The target was a bacterial DUF2442 domain-containing protein.

Target sequence: MESVIQVLPKDNYKLELWFDTGEHRLFDMSPYLNKGVFIKLKDRALFDQAYVGLGTVCWPGELDVAPETLYDRSTALG

Starting antibody Fv, numbered sequentially along each chain: VH: QVQLKESGPGLVAPSQSLSITCTVSGLSLTKYIDNWVRQPPGKGLEWLGMIFLDDHELYNSTLKSRLSISKDNSKSQIFLKMNSLQTIDDARYYCVRFHLKLRAFAYWGQGTLVTVSA VL: QAVVTQESALTTSPGETVTLTCRSSTGTAAMLSNANWVQEKPDHLFTGLIGAASNRVPGVPARFSGSLIGDKAALTITGAQTEDEAIYFCALLINNLWVFGGGTKLTVL

Here is the predicted structure of the unmutated complex.
């Protein structure tokens, strides 16, 4: 299972991700922002507080994304 | 076994810049991120920053304006530049190779002592 | 500003089990999942022991193990040896930046 080791929030609700495979990938969070607890992330101040925990991306308030979703639905950069 | 060796100036005049080179040798079958860490005399460790395989850089937030990390993959070298040194910057400076799969600061250089003369 | 706190010193004896702890003033259990442990011996000899809370670096003796206990990362030495006398640093990833603790001096008598 590919684990996130670093995250950088970007414009338009995108996340730059670095994985333990050495891969650098781009993930679009916008399709998820109308789903349940993720609605809170429309607030840019909260979205920009993305951090790495449990091998995935987390936010304050116990929000996280499954690590396989981040890897499987992201696109390679470079 | 991967080995890291730092080479630096030893003594730096106040307000001048520090440049340190880390040379990496040995075979590695795993991917890494390279880091700089310092230890002031008699004190603990302070993480300075890192550089990823794709050249993305991250820095300690309090020191960011004075730091620059770069690398030359063809020579297996990582570089630290630090501007505007003062005596508070006296430390042993280490390059450290972070093992991606283990997410560990696995391999450390011997460090190089930098003293800022008053 | 995040502070990473470790015991300043611990004393143990050969053959005993000792546990060192590491916590953050602002961290959550999820942030502890990246915890690192590093050993410093004379003269300035640093070696990585543990990454990602529990991953042992190749070559590190099996007596060293990492875990999470409540709001702390823990390094346990099961059957301490005299050569384990050293300073042990933890590092935590806090707001995407690494922060080292002050270090624990372990004495083995």
């Amino acid at each position: 299972m590919e684990s996130v080791i670093q995250v950088l929030p970007k414009d338009n609700y995108k996340l730059e991700l670095w994985f333990d495979t050495g891969e650098h990938r781009l993930f679009d969070m916008s399709p998820y922002l109308n789903k349940g607890v993720f609605i809170k992330l429309k607030d840019r101040a909260l979205f920009d507080q993305a951090y790495v925990g449990l091998g995935t991306v987390c936010w304050p308030g116990e929000l996280d994304v499954a690590p396989e979703t981040l890897y499987d639905r992201s696109t390679a950069l470079g | 076994q991967v080995q890291l060796k730092e080479s630096g100036p030893g003594l730096v005049a106040p307000s001048q810049s520090l440049s340190i080179t880390c040379t990496v040798s040995g075979l590695s079958l795993t991917k890494y991120i390279d880091n700089w860490v310092r230890q002031p005399p008699g004190k603990g460790l302070e993480w300075l920053g890192m550089i990823f395989l794709d050249d993305h850089e991250l820095y300690n937030s309090t020191l960011k304006s004075r730091l620059s990390i770069s690398k030359d993959n063809s020579k297996s070298q990582i570089f630290l530049k630090m501007n505007s040194l003062q005596t508070i910057d006296d430390a042993r400076y280490y390059c450290v190779r972070f093992h991606l799969k283990l997410r560990a600061f696995a391999y450390w250089g011997q460090g190089t002592l930098v003293t800022v003369s008053a | 500003q995040a502070v990473v706190t470790q015991e300043s010193a611990l004393t143990t004896s050969p053959g005993e089990t000792v546990t060192l702890t590491c916590r953050s003033s602002t961290g959550t259990a999820a942030m502890l999942s990246n915890a690192n442990w590093v050993q410093e011996k004379p003269d300035h000899l640093f070696t990585g022991l543990i990454g990602a809370a529990s991953n042992r670096v190749p070559g590190v003796p099996a007596r060293f193990s990492g875990s999470l206990i409540g709001d702390k990362a823990a390094l346990t030495i099961t059957g301490a040896q005299t050569e384990d006398e050293a300073i042990y640093f933890c590092a935590l990833l806090i707001n995407n930046l690494w922060v080292f603790g002050g270090g624990t001096k372990l004495t083995v008598l």

All structures and outcomes described here were computed, and none was measured.

The first variant carried heavy L100E, in CDR-H3, and was far inferior by the score to the starting design, which served as the reference. Heavy Leu100 had rested against target Ile5 and Asp20, whereas the variant could not be placed reliably on the target. Glutamate probably removed a nonpolar contact while bringing a negative charge close to another.

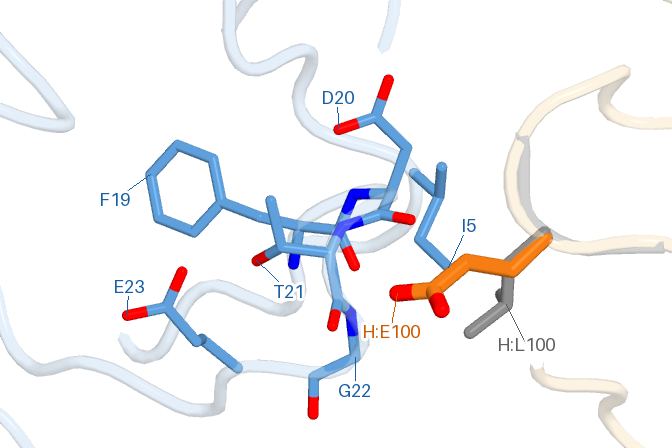
Heavy L100E laid onto the reference pose near target Ile5 and Asp20, with the old side chain gray, the new one orange and target residues blue. Each close-up shows one of several predicted models, with close polar atoms joined by dashes; the description keeps to bonds found in a majority of the models.

Heavy R103L in CDR-H3, combined with light N34A in CDR-L1, was predicted to bind much more weakly. Heavy Arg103 had lain against target Ile5, and light Asn34 had hydrogen-bonded to the backbone of target Val52. Leucine lacks arginine's reach, and an alanine side chain cannot form hydrogen bonds. No dependable pose emerged, and either mutation could have been responsible.

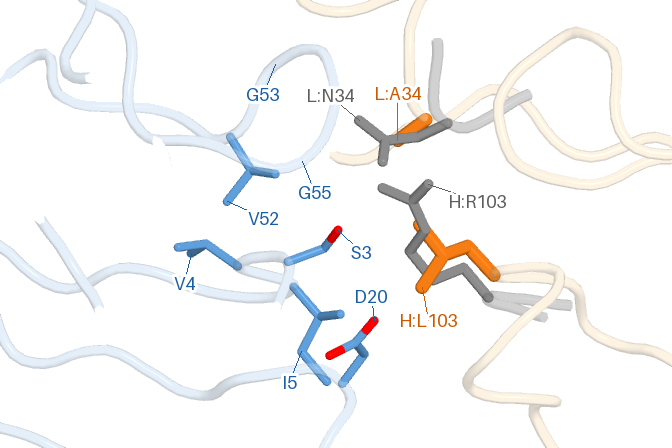
Heavy R103L and light N34A, with target Ser3, Ile5, Asp20 and Val52.

Heavy D54L, in CDR-H2, was predicted to diminish binding sharply. Heavy Asp54 had both touched and hydrogen-bonded to His24 on a target strand, but with leucine the binding mode became uncertain. The two side chains are similarly branched, which suggested that this site depended on the carboxylate as a partner for the polar histidine ring.

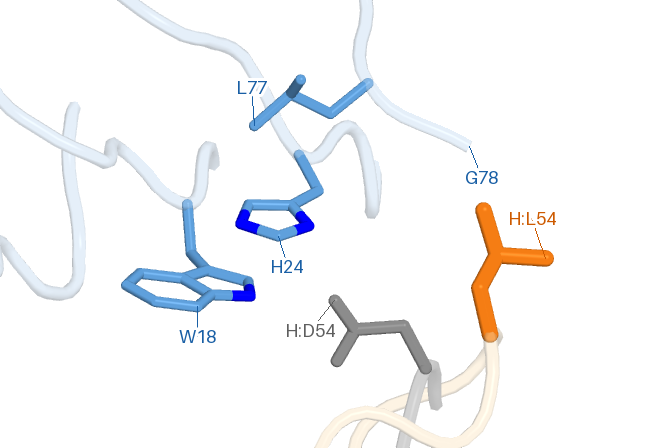
Heavy D54L beside target Trp18 and His24.

Pairing heavy H56I in CDR-H2 with light M31V in CDR-L1 left predicted affinity about the same, and the reference was retained. Heavy Ile56 lay against target Trp18 as histidine had, and heavy Leu58 gained contact with target Leu8. The shorter light Val31 only grazed target Tyr51, where methionine had packed. Gains and losses may have cancelled, or both mutations may have been tolerated.

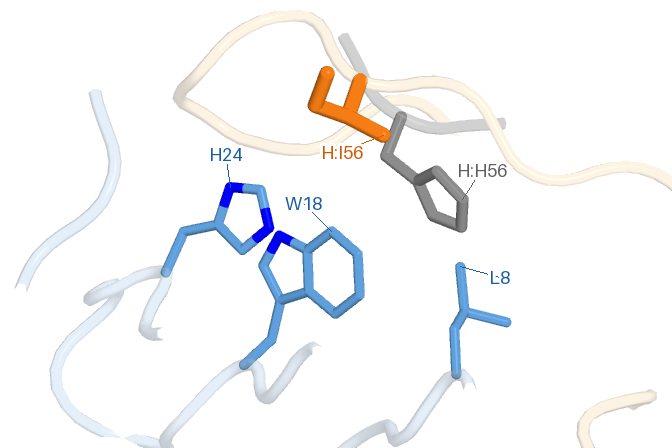
Heavy H56I with target Leu8, Trp18 and His24.

With heavy L100G and the CDR-L3 mutation light L93F, the modelled interface deteriorated severely. Glycine removed the side chain that had met target Ile5 and Asp20, and it may have loosened the loop. Phenylalanine added bulk where light Leu93 had brushed target Ile5 and Val52. The resulting pose was unreliable, and the two effects could not be separated.

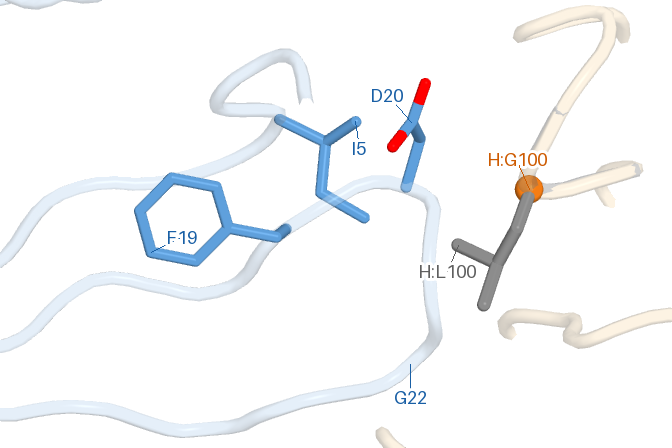
Heavy L100G laid onto the reference pose, near target Ile5, Phe19, Asp20 and Gly22.

A variant with heavy F52I in CDR-H2 and light M31S had much lower predicted affinity. Heavy Phe52 had contacted target Gln6 and Trp18, both strand residues, while light Met31 had met target Tyr51. Each replacement offered less nonpolar surface to an aromatic neighbour, a plausible reason why no convincing complex was modelled.

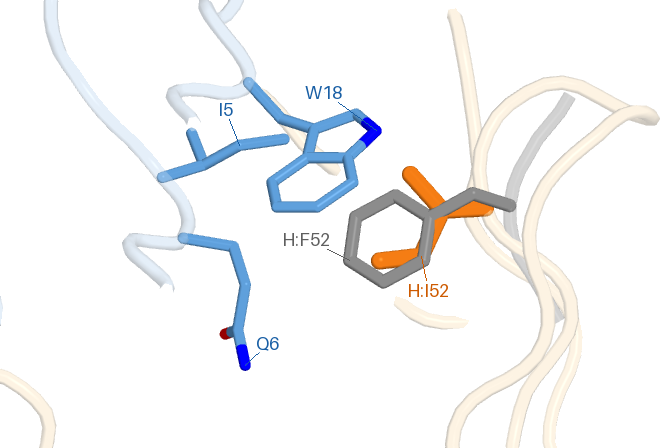
Heavy F52I facing target Ile5, Gln6 and Trp18.

Heavy K101E, in CDR-H3, was predicted to bind far more weakly. Heavy Lys101 had lain against Asp20, in a target loop, and formed a salt bridge with it. The variant had no trustworthy pose. Because the charge reversal was made alone, the simplest reading was that an important attraction had become a repulsion.

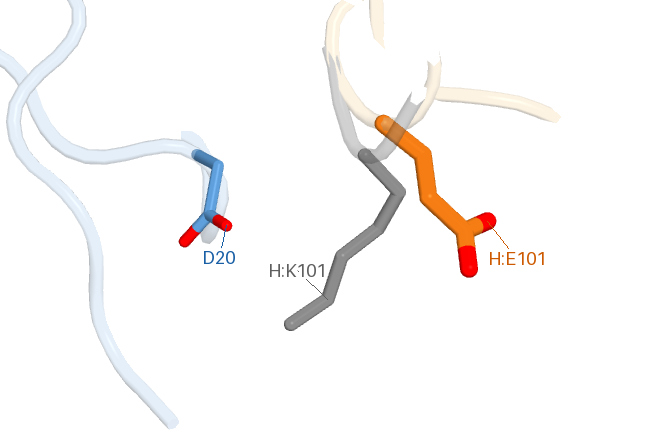
Heavy K101E opposite target Asp20.

Heavy L100Y together with light A30V, in CDR-L1, was greatly inferior by the score. Heavy Leu100 had fitted against target Ile5 and Asp20, and light Ala30 against target Leu54. Both replacements were larger, so either the aromatic ring or the branched valine might have crowded the target, although the placement was too uncertain to show this.

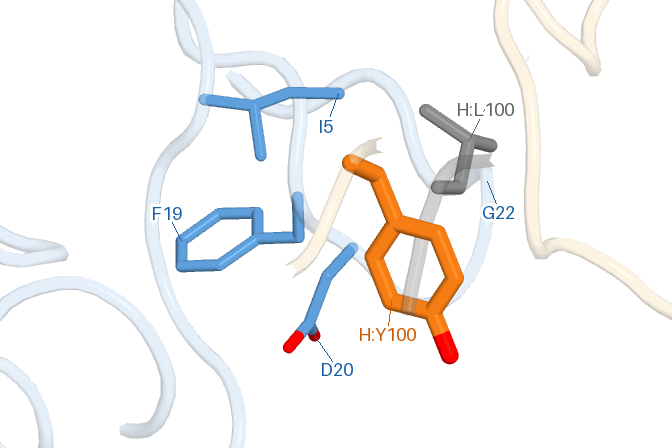
Heavy L100Y among target Ile5, Phe19, Asp20 and Gly22.

Heavy H56Y was predicted to bind more tightly and became the reference. Tyrosine kept the contact that histidine had made with target Trp18. Elsewhere, light Ala30 gained contact with target Tyr51, while heavy Leu58 eased away from target Gln6. The larger aromatic side chain may have covered the tryptophan more fully than histidine or the isoleucine tried earlier.

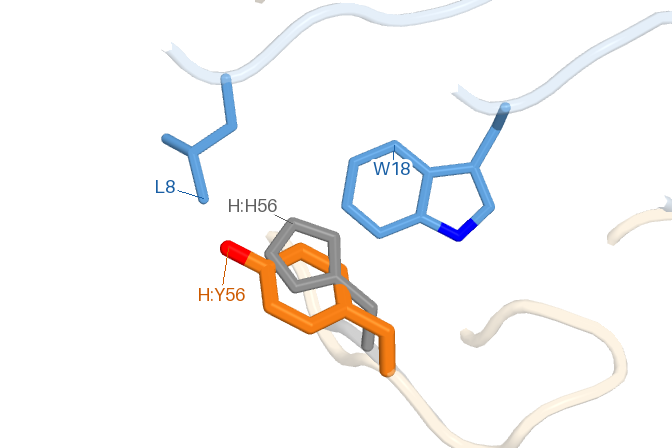
Heavy H56Y beside target Leu8 and Trp18.

On this background, heavy K31V in CDR-H1 lowered predicted affinity. In the reference, heavy Lys31 only skimmed target Thr21 and Gly22. Valine packed against that threonine, and contacts also appeared between heavy Leu58 and target Gln6 and between light Asn96 and target Val7. These additions did not explain the decline, a reminder that more contacts need not mean a more favorable prediction.

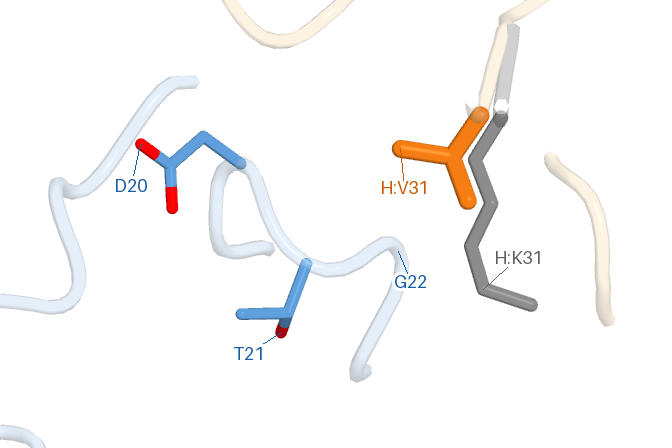
Heavy K31V near target Asp20, Thr21 and Gly22.

Heavy K31Y/F52W was predicted to diminish binding greatly. Tyrosine replaced a lysine at the margin of target Thr21 and Gly22, and tryptophan replaced the phenylalanine seated against target Gln6 and Trp18. No reliable pose remained. Tryptophan preserved aromatic character but may have been too large for the site, though the tyrosine could also have been at fault.

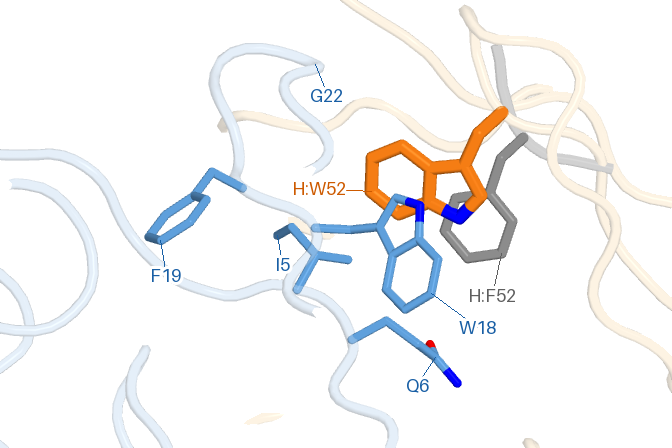
Heavy F52W with target Ile5, Gln6 and Trp18.

Heavy L53N/D54L, in CDR-H2, was far inferior to the reference by the score. Heavy Leu53 had made only glancing contact with target Gly22, whereas heavy Asp54 had supplied the hydrogen bond to target His24. The variant could not be positioned with confidence. Since D54L alone had behaved similarly, loss of the aspartate was probably sufficient, and little could be learned about the asparagine.

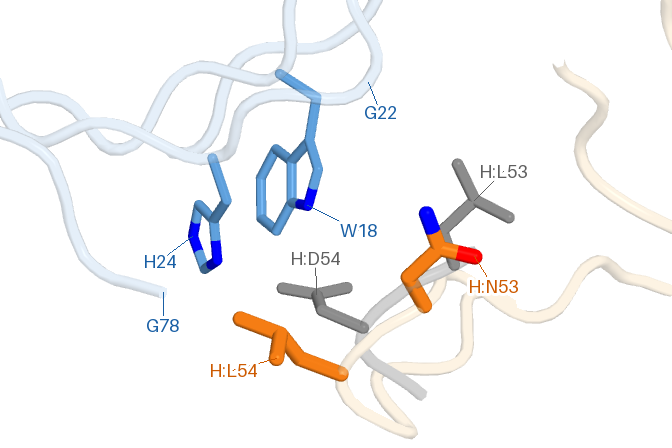
Heavy L53N/D54L laid onto the reference pose, near target Trp18, Gly22 and His24.

The modelled interface deteriorated with heavy K31M/L100P. Heavy Met31 made no consistent contact where lysine had grazed target Thr21 and Gly22. Heavy Pro100 still met target Asp20 but lost leucine's contact with target Ile5. New packing of heavy Leu58 with target Gln6, and of light Asn96 with target Val7, did not compensate. Proline may have constrained the loop unfavorably, but replacing heavy Lys31 had already proved costly on its own.

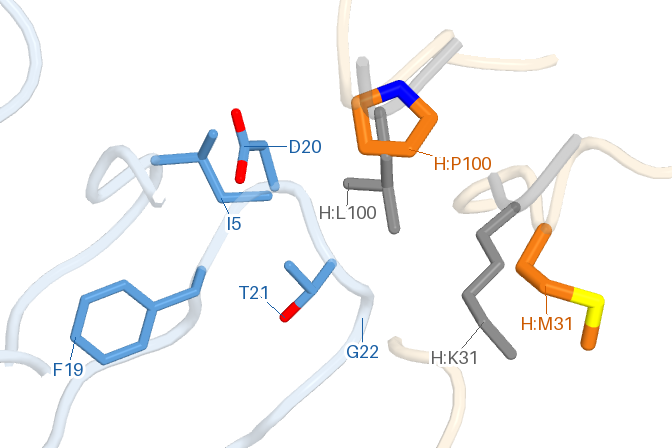
Heavy K31M/L100P with target Ile5, Asp20, Thr21 and Gly22.

Light S33D, in CDR-L1, was predicted to boost binding and joined heavy H56Y in the reference. Serine had touched target Leu54 and hydrogen-bonded to its backbone. Aspartate kept both interactions and added a bond to the backbone of target Gly55. Light Ala30 also formed a main-chain hydrogen bond with target Leu54, although it lost contact with target Tyr51, and light Asn34 lost its bond to target Val52. A carboxylate can accept hydrogen bonds from successive backbone amides, which may have suited this target loop.

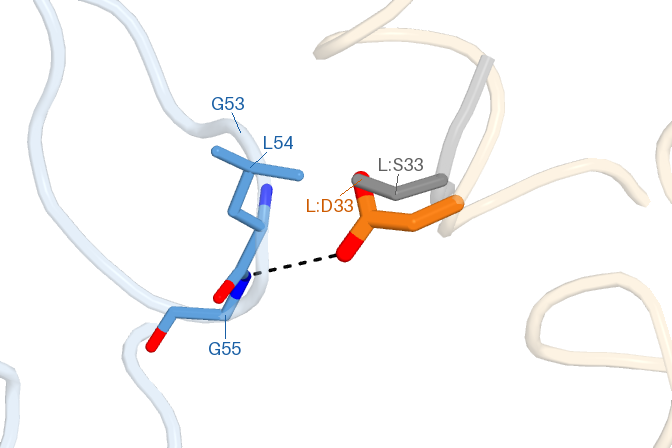
Light S33D alongside target Gly53, Leu54 and Gly55.

Heavy L58V/L100A, spanning CDR-H2 and CDR-H3, was superior by the score, and both mutations were carried forward. Heavy Val58, like leucine, only brushed target Gln6. Heavy Leu100 had been loosely engaged in this reference, whereas alanine sat against target Asp20. Heavy Lys31 exchanged a hydrogen bond to the target Thr21 backbone for packing against Thr21 and Gly22, and heavy Met50 reached target Gln6. Light Asp33 lost its bond to target Leu54. Smaller side chains may have let neighbouring residues settle closer, but neither mutation was tested alone.

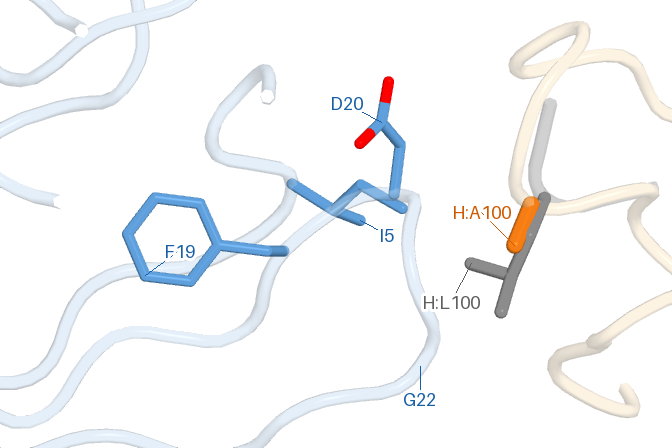
Heavy L100A near target Ile5, Phe19, Asp20 and Gly22.

Heavy D54M/Y56A was predicted to bind more weakly. In the reference, heavy Asp54 had hydrogen-bonded to target Trp18 and His24, and heavy Tyr56 had covered target Leu8 and Trp18. The pose now shifted, placing methionine against target Gly22 and Glu23 and alanine against target His24. Heavy Lys31 left target Thr21 and Gly22 for a salt bridge with target Asp20, while heavy Phe52 traded target Gln6 for Gly22. The new contacts apparently could not replace the polar and aromatic interactions around the tryptophan.

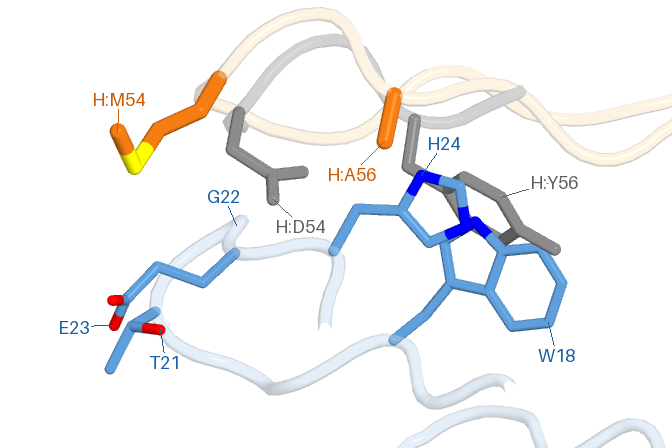
Heavy D54M/Y56A, with the reference laid onto the new pose, near target Trp18, Gly22, Glu23 and His24.

Light T28I, in CDR-L1, was about equivalent by the score and was not adopted. Threonine had hydrogen-bonded to target Tyr51, and isoleucine packed against it instead. Tyrosine offers both a hydroxyl group and a nonpolar ring, so one kind of contact may have substituted for the other.

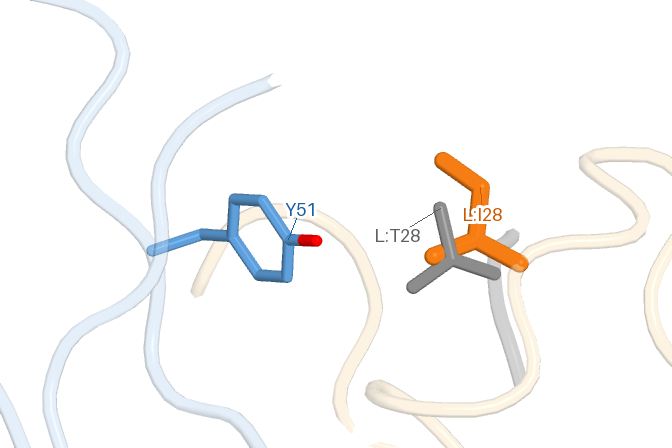
Light T28I beside target Tyr51.

The best design overall carried heavy H56Y/L58V/L100A and light S33D. It was far superior to the starting design by the score, and its interface was modelled with confidence.

Final sequence: VH: QVQLKESGPGLVAPSQSLSITCTVSGLSLTKYIDNWVRQPPGKGLEWLGMIFLDDYEVYNSTLKSRLSISKDNSKSQIFLKMNSLQTIDDARYYCVRFHAKLRAFAYWGQGTLVTVSA VL: QAVVTQESALTTSPGETVTLTCRSSTGTAAMLDNANWVQEKPDHLFTGLIGAASNRVPGVPARFSGSLIGDKAALTITGAQTEDEAIYFCALLINNLWVFGGGTKLTVL

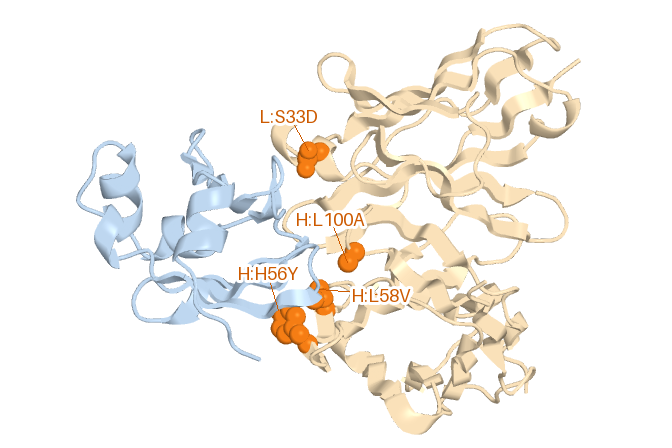
The whole final complex, with the target pale blue, the binder pale orange and the side chains that differ from the start as orange spheres.

Taken together, the predictions favored a binder that matched three parts of this target. At the strands bearing target Gln6, Leu8, Trp18 and His24, they favored aromatic packing from heavy Phe52 and Tyr56 beside a hydrogen-bonding heavy Asp54. At target Asp20, they favored the positive charge of heavy Lys101 next to a compact nonpolar residue at heavy position 100, where alanine did best in company with heavy Val58. Along target Tyr51 to Gly55, they favored backbone hydrogen bonding, notably from light Asp33, while allowing some latitude at light positions 28 and 31.

The predictions argued against glutamate at heavy position 100 or 101, a nonpolar replacement for heavy Asp54, and valine in place of heavy Lys31. Paired mutations gave less direct warnings against glycine, proline or tyrosine at heavy position 100, against shrinking or enlarging heavy Phe52, and against giving up heavy Arg103 or the ring of heavy Tyr56.